Mutations at the interface of a nanobody and a HEAT repeat protein

A tyrosine on one helix of the target, a HEAT repeat domain-containing protein from Actinokineospora, lay among the side chains of the starting nanobody. The site also included an arginine on another helix and the phenylalanine ending the chain. All structures were predicted, and every binding outcome was inferred from them rather than measured.

Target sequence: MDDKSRAELLGIVRRGEVVSATDALLCIVLNEPDNRWVEQVVLECLEAGKTEAVRQLAVTCVGHIVRLHGELVDSRLRRKLDEYAKDPTYAGLVEAARDDIEVYERRGPF

Starting nanobody sequence: QVQLVESGGRLVQTGGSLRLSCAASGDISGIVTIGWFRQAPGKEREFVAAIILRAGRTYYADSVAGRFTISRDNAKNTVALQMNSLKPEDTAIYYCAALSLFGHPRDFSYWGQGTQVTVSS

In silico complex, binder last:
């Protein structure tokens, strides 16, 4: 994506209205090739997302990043998953993301 | 709906080479990974190789690493498996499979019909 599109989508994510922010976050994750920047956006949502819906999608998006890119670069994302695992609201989503990390970061068979 | 069609399977001698091809068609926008699996008679189907379509990162079973290469041709919507230094143990039906973003990471949702590879001694 170009710089203008990234700034517009990130602004929508930050405003935090459920429908538009979750759509914008998913659009960033699915379409932006710079996975380091995508990881920073997802991390921000995990740290400061305004709604449960945005935070839930951010947890799921950690798994999406790994499926799309084969790796998870920023170790802070794993630490945030550990924090979220303590909350029953997110535990199932965290387990799904952890499964993705285990499969895709291993250099072995699926 | 995604359709996968394999081609290229045939009889080759030990030490030979063979290139398999997998053509993907339909709504492929949600597909993140294409892989190859194989099944020899009386054995369970086993993973051979996979490629992440967007990142190009590749994965190989230990039994084929260094001998097989998976690659993608974006212009043709095809994924290929180059098989070198073939052994009789590589004899199997080879299946192309596709994994969607929303499925379990080890649960490939779409499968081709398979192509027979036979390696004679």
């Amino acid at each position: 994506m170009d710089d203008k599109s990234r700034a517009e989508l990130l602004g929508i994510v930050r405003r935090g209205e459920v429908v538009s922010a979750t759509d914008a976050l998913l659009c960033i994750v699915l379409n932006e090739p710079d996975n380091r920047w995508v990881e920073q956006v997802v991390l921000e949502c995990l740290e400061a997302g305004k709604t449960e819906a945005v935070r839930q999608l951010a947890v799921t998006c950690v798994g999406h990043i790994v499926r799309l890119h084969g790796e998870l670069v920023d170790s802070r994302l794993r630490r945030k998953l550990d924090e979220y695992a303590k909350d029953p609201t997110y535990a199932g989503l965290v387990e799904a993301a952890r499964d993705d990390i285990e499969v895709y970061e291993r250099r072995g068979p699926f | 709906q995604v359709q996968l069609v394999e081609s290229g399977g045939r009889l080759v001698q030990t030490g030979g080479s063979l290139r398999l091809s997998c053509a993907a068609s339909g709504d492929i926008s949600g597909i993140v990974t294409i892989g190859w699996f194989r099944q020899a008679p009386g054995k369970e189907r086993e993973f051979v190789a996979a490629i992440i379509l967007r990142a190009g990162r590749t994965y190989y079973a230990d039994s084929v690493a260094g001998r097989f290469t998976i690659s993608r041709d974006n212009a043709k919507n095809t994924v290929a498996l180059q098989m070198n230094s073939l052994k009789p143990e590589d004899t199997a039906i080879y299946y192309c499979a596709a994994l969607s973003l929303f499925g379990h990471p080890r649960d490939f949702s779409y499968w081709g019909q398979g192509t027979q590879v036979t390696v004679s001694s």

Numbering ran sequentially along each chain, not by an antibody scheme. Initially, nanobody residues T33 in CDR1 and I52 and Y59 in CDR2 surrounded target Y104, while the CDR3 backbone hydrogen bonded to target R67. The nanobody's F47, A50, Y59 and F108 gathered around target F110. Each design added nanobody mutations to the baseline, meaning the best design so far, and was compared with it.

T33F/L101Y/P105D was predicted to diminish binding greatly. In the baseline, T33 hydrogen bonded to target Y104, L101 lay against target H64 and R67, and P105 met target D99, D100 and V103. The mutant could not be placed reliably. Crowding by the rings or repulsion between aspartates was plausible, but neither was isolated.

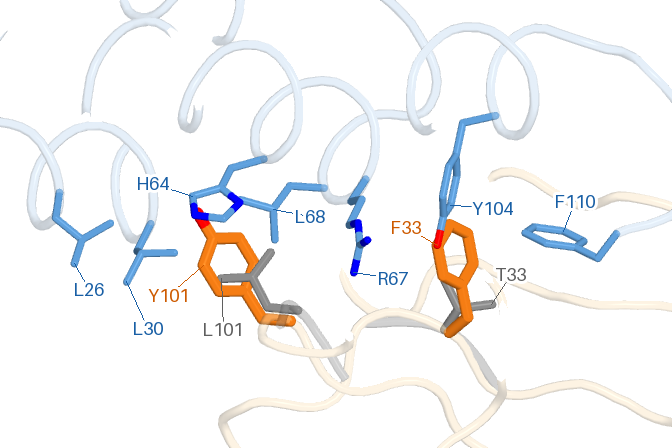
T33F and L101Y overlaid on the baseline pose near target H64, R67 and Y104, with old side chains gray, new ones orange and target residues blue. Throughout, dashed lines are the polar contacts of just the one model drawn; the text counts only contacts that most of the models share.

Predicted affinity fell sharply with Y59P. The tyrosine had touched target Y104 and F110 and hydrogen bonded to the Y104 backbone. No dependable complex emerged, perhaps because proline lacks both the aromatic ring and the hydroxyl.

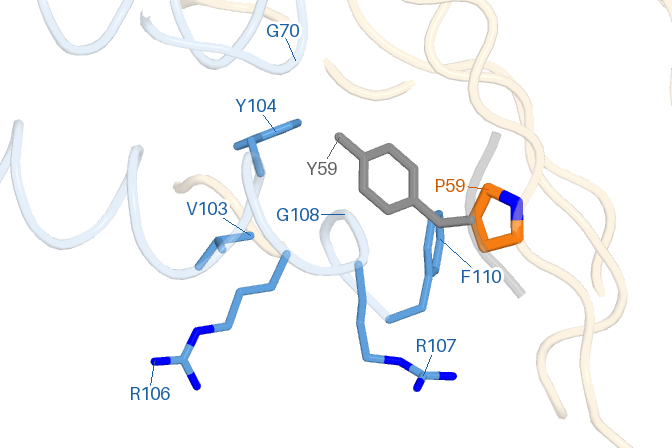
Y59P beside target Y104 and F110.

Y59V/L101P/F108Y was predicted to be very harmful. It simultaneously altered side chains resting on target Y104, R67 and F110. The resulting binding mode was uncertain, and the loss could not be assigned to one mutation.

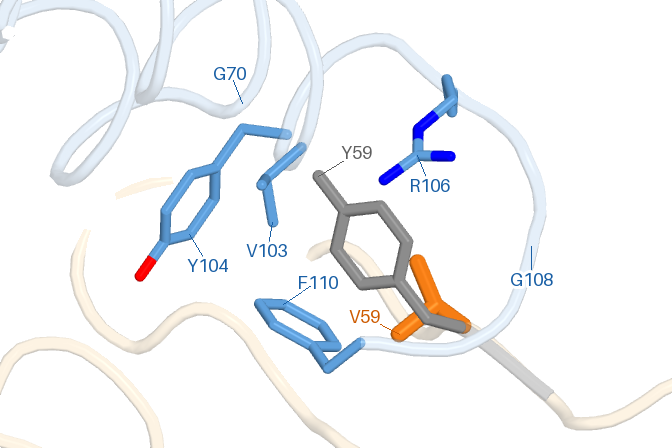
Y59V overlaid on the baseline pose near target Y104 and F110.

With T33Y alone, predicted affinity dropped steeply. The small threonine had hydrogen bonded to target Y104, and a tyrosine may have been too bulky for that space, although no trustworthy structure showed this.

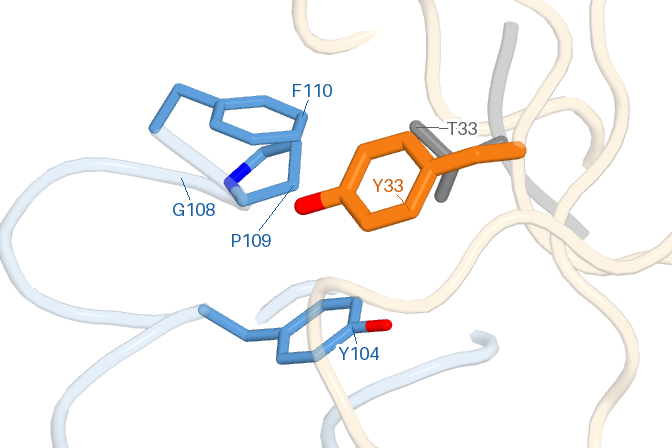
T33Y near target Y104, P109 and F110.

R57G/G103R/F108L was predicted to weaken binding severely and gave no clear orientation on the target. R57 had bonded to the backbone of target G70, the G103 backbone to target R67, and F108 had leaned on target F110. Shortening either side chain or crowding the glycine position could have been responsible.

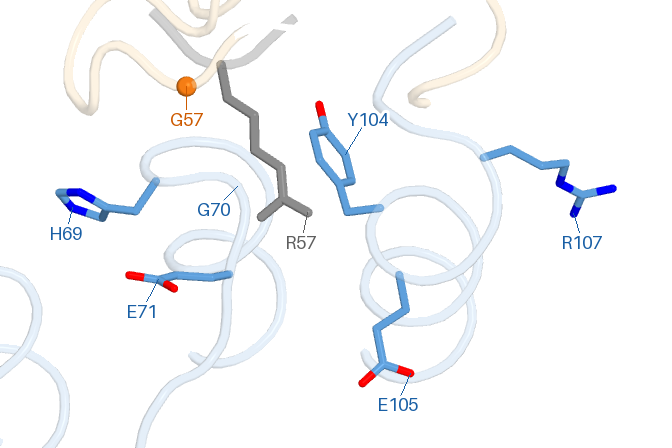
R57G near target H69, G70 and R107.

A55H, in CDR2, was predicted to be highly harmful. Alanine had fitted its methyl group against target H69. The mutant's placement was unreliable, suggesting little room there for an imidazole ring.

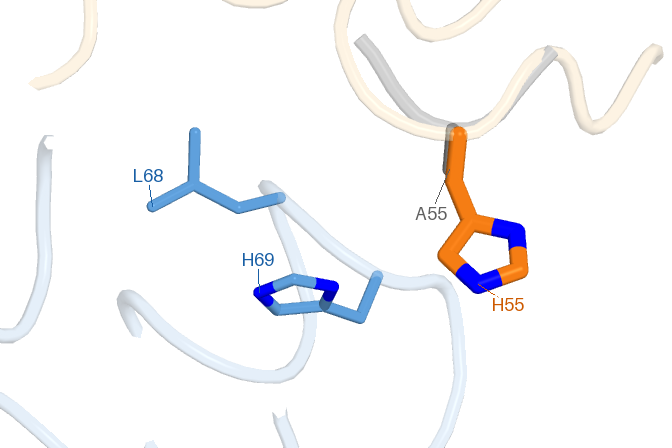
A55H beside target L68 and H69.

A large fall in predicted affinity followed A50W/I52F/R57Y. These CDR2 positions had contacted target F110, Y104 and G70, respectively. Adding aromatic rings at all three may have overfilled the interface, but the new contacts could not be established.

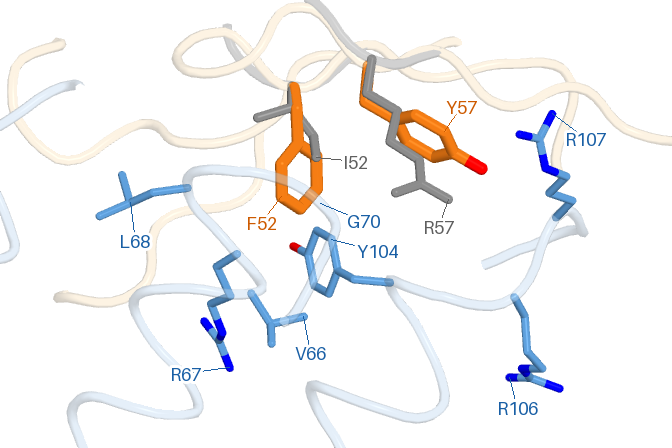
I52F and R57Y overlaid on the baseline pose near target L68, G70 and Y104.

S100N/F102L/R106K, all in CDR3, was predicted to be harmless but no improvement, so the baseline stayed. N100 kept the bond to target R67, as suits a contact made by the backbone, and position 102 remained peripheral. K106 still met target V103 and also reached target F110.

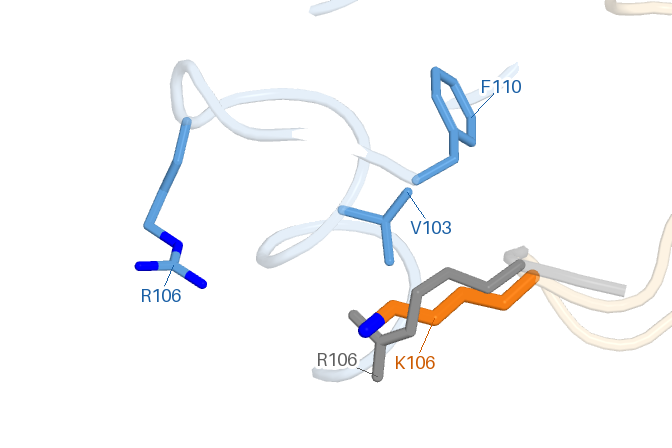
Nanobody R106K near target V103 and F110.

L99V left predicted affinity about level and was not retained. Both side chains only grazed target R67 and Y104. Elsewhere, R57 gained contact with target E105 and T33 lost its hydrogen bond to target Y104, suggesting that this bond was dispensable.

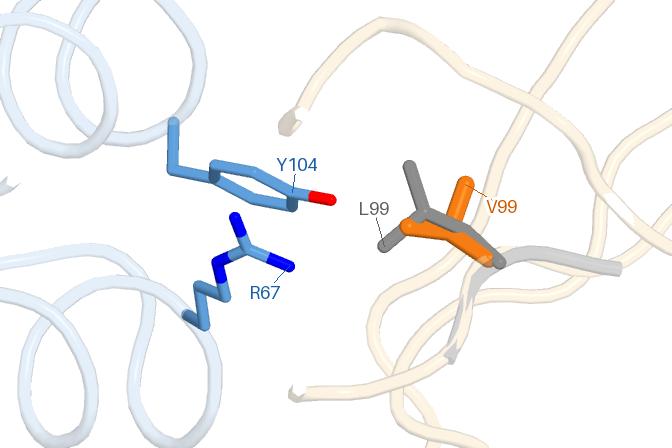
L99V near target R67 and Y104.

R54Y was predicted to be neutral and was also set aside. In CDR2, arginine had touched target L68 and bonded to the backbone of target L30, whereas tyrosine lay across target P33, L68 and H69. Broader packing apparently offset the lost bond.

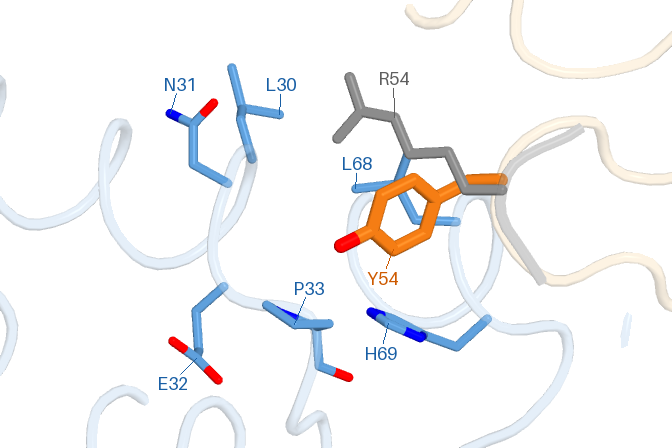
R54Y among target L30, P33, L68 and H69.

I52L/A55D/F102Y was predicted to diminish binding markedly, with no credible complex. I52 had rested on target Y104 and A55 on target H69, while F102 made little contact. Altered branching at 52 or a charge in the close fit at 55 could have explained the loss.

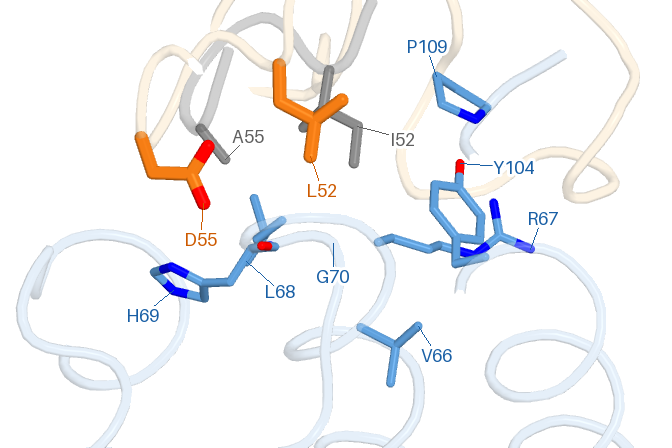
I52L and A55D near target L68, H69 and Y104.

On its own, Y59V made predicted affinity plunge, and the nanobody could not be positioned with confidence. Valine is hydrophobic, but it was probably too short to span target Y104 and F110, and it had no hydroxyl for the target backbone.

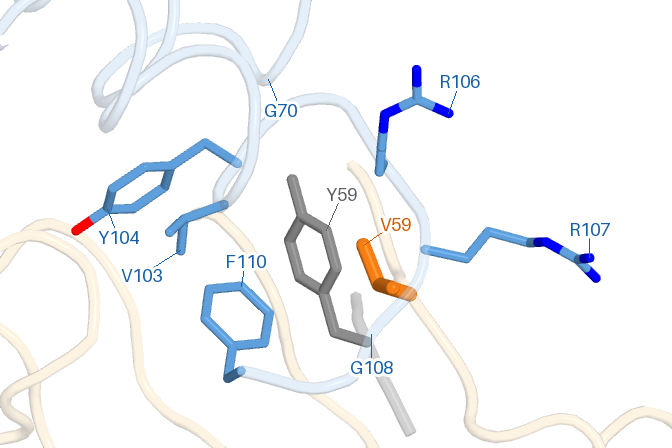
Y59V beside target Y104 and F110.

V32D/L99Q/G103S was predicted to be harmless, without displacing the baseline. D32 remained marginal, Q99 gained a hydrogen bond to target Y104, and S103 preserved the backbone bond to target R67. In CDR2, packing shifted, and R54 and R57 lost their bonds to target L30 and G70. Gains and losses may have cancelled.

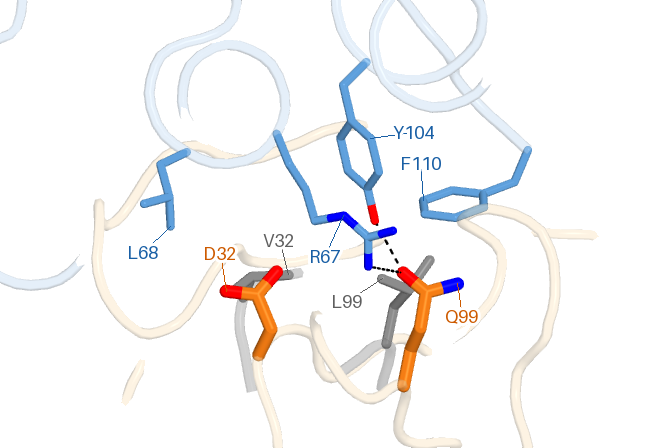
V32D and L99Q near target R67, L68 and Y104.

L101K was predicted to be strongly harmful. Leucine had nestled against target H64 and R67 while its backbone bonded to that arginine. The mutant gave no reliable arrangement, possibly because lysine brought a positive charge next to another.

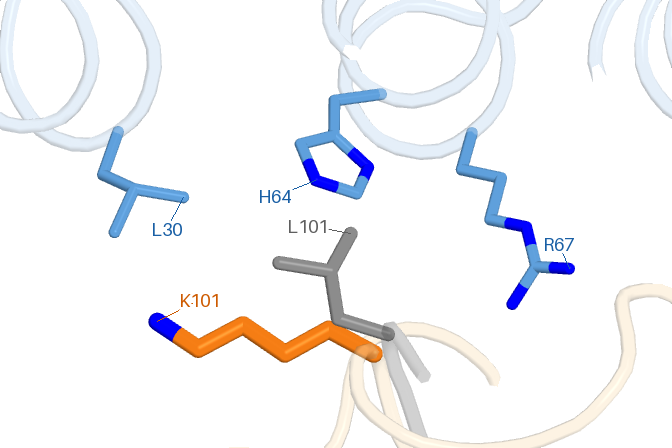
L101K overlaid on the baseline pose near target H64 and R67.

R54F was predicted to boost binding greatly and became the baseline. Phenylalanine gave up the bond to target L30 but covered target E32, P33, L68 and H69. This patch seemed to favor a nonpolar ring. Tyrosine had brought no gain, perhaps because its hydroxyl was costly to bury, though their similar contacts did not settle the difference.

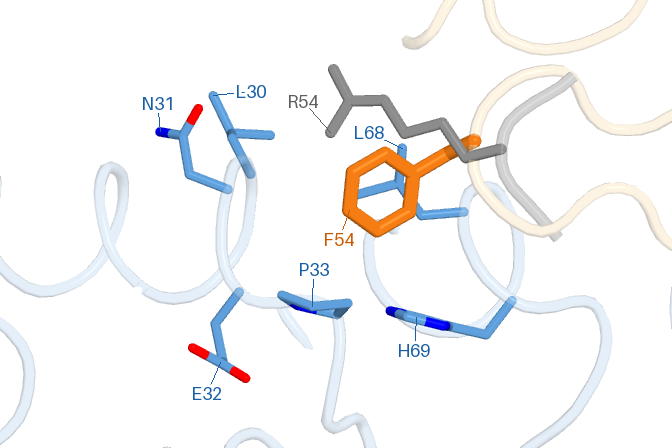
R54F among target E32, P33, L68 and H69.

Against this baseline, T33S/F54Y/F102S lowered predicted affinity drastically and left the binding mode unresolved. T33 had bonded to target Y104, F54 had covered the patch around target P33, and F102 had come to rest on target H64. The earlier results at 54 made tyrosine a likely contributor, but either serine could also have mattered.

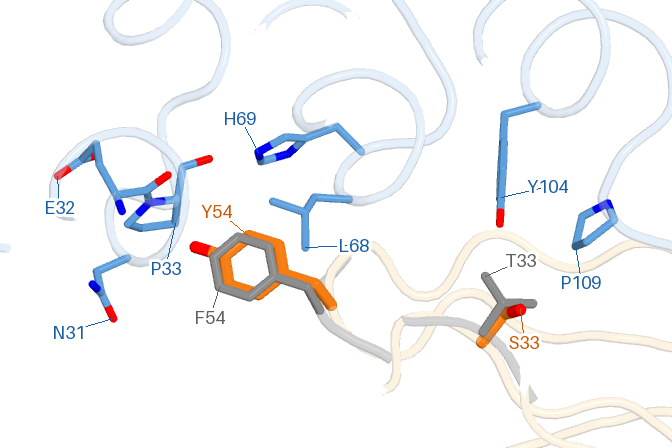
F54Y and T33S near target P33, H69 and Y104.

Predicted affinity rose substantially with R57K/L99I/H104G, which joined R54F in the baseline. Where arginine had bonded to the backbone of target G70, K57 also reached that of target Y104, E105 and R106, consistent with an ammonium group sitting among carbonyl oxygens. Position 99 shifted its packing from target Y104 to F110. Nanobody H104 had scarcely met the target, whereas G104 made a backbone bond to target R67, perhaps helped by glycine's flexibility. In addition, I52 gained contact with target R67, and P105 settled against target Y104 with a backbone hydrogen bond. No mutation could be credited separately.

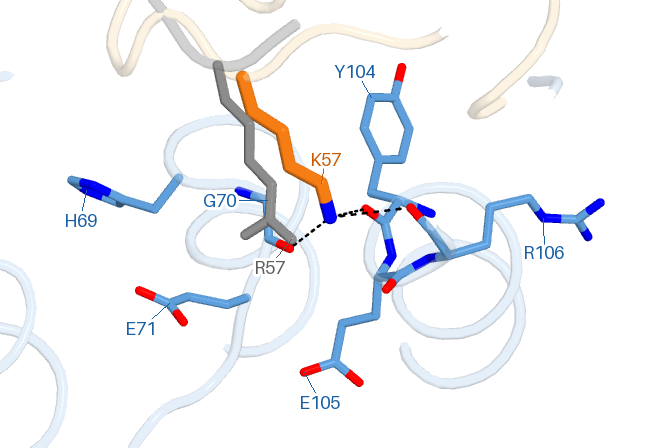
R57K among target G70, Y104, E105 and R106.

V32I/Y59F/F108L was predicted to diminish binding sharply. Although I32 gained contact with target R67, F59 lacked the hydrogen bond to target Y104 and moved toward target R107, G108 and P109, while L108 lost hold of target F110. Contacts of F47, I52 and K57 with target P109, R67 and Y104, respectively, also vanished. The missing hydroxyl and ring may together have loosened the interface.

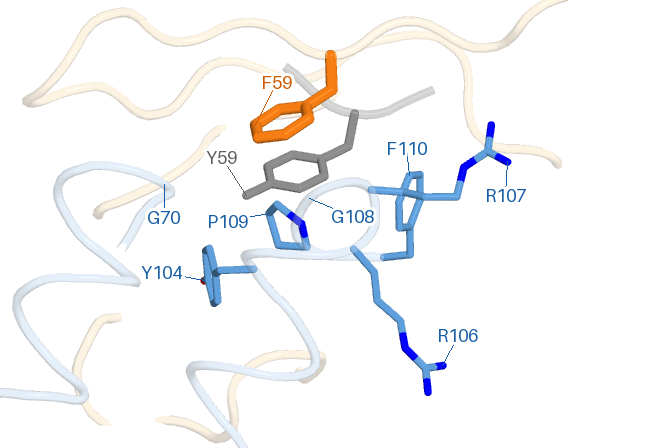
Y59F near target Y104, R107, G108 and P109.

Predicted affinity fell far with L101P. Proline kept no stable contact with target H64 or R67, and neighboring S100 and G104 lost their backbone bonds to that arginine. Its constrained ring probably reshaped the CDR3 loop.

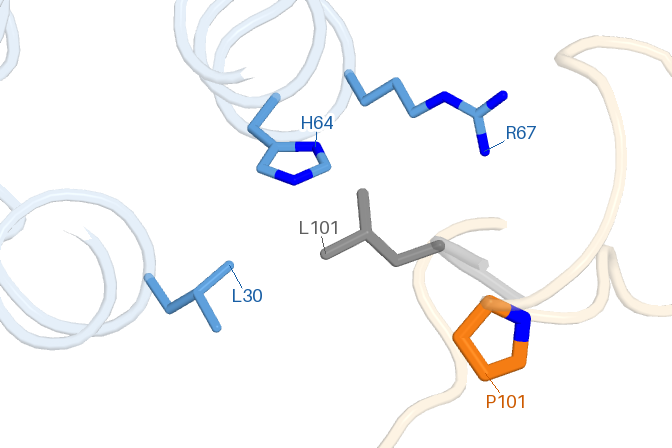
L101P beside target H64 and R67.

The best design overall carried R54F/R57K/L99I/H104G. Its interface was modelled with confidence, and its predicted binding was far better than that of the starting nanobody.

Final nanobody sequence: QVQLVESGGRLVQTGGSLRLSCAASGDISGIVTIGWFRQAPGKEREFVAAIILFAGKTYYADSVAGRFTISRDNAKNTVALQMNSLKPEDTAIYYCAAISLFGGPRDFSYWGQGTQVTVSS

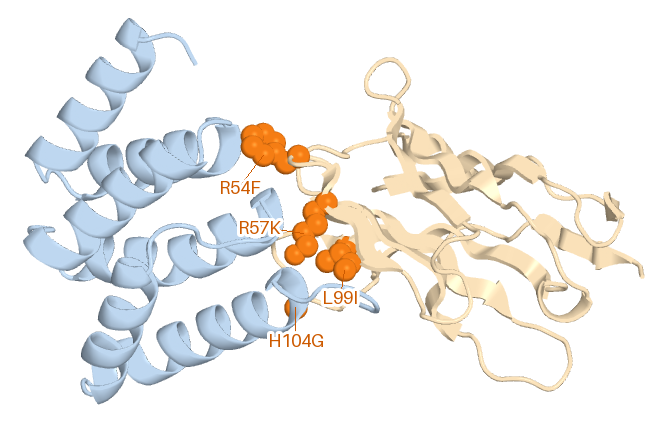
The final complex, with the target pale blue, the nanobody pale orange and side chains differing from the start as orange spheres.

Taken together, the predictions favored a CDR2 with phenylalanine at 54 over target P33, L68 and H69, a small alanine at 55, and isoleucine at 52 beside target Y104. Tyrosine at 59 supplied both a ring and a hydroxyl, and every design replacing it fared much worse. Lysine at 57, bonding to the target backbone, was favored in combination with isoleucine at 99 and glycine at 104. In CDR3, the preferred arrangement kept leucine at 101, a backbone able to wrap target R67, and proline at 105 against target D99, D100 and V103. Nonpolar nanobody residues F47, A50, I99 and F108 enclosed target F110.

The predictions argued against bulky rings at nanobody positions 33 and 55, short side chains at 59, and lysine or proline at 101. Nanobody positions 99, 100, 102 and 106 accepted at least modest changes.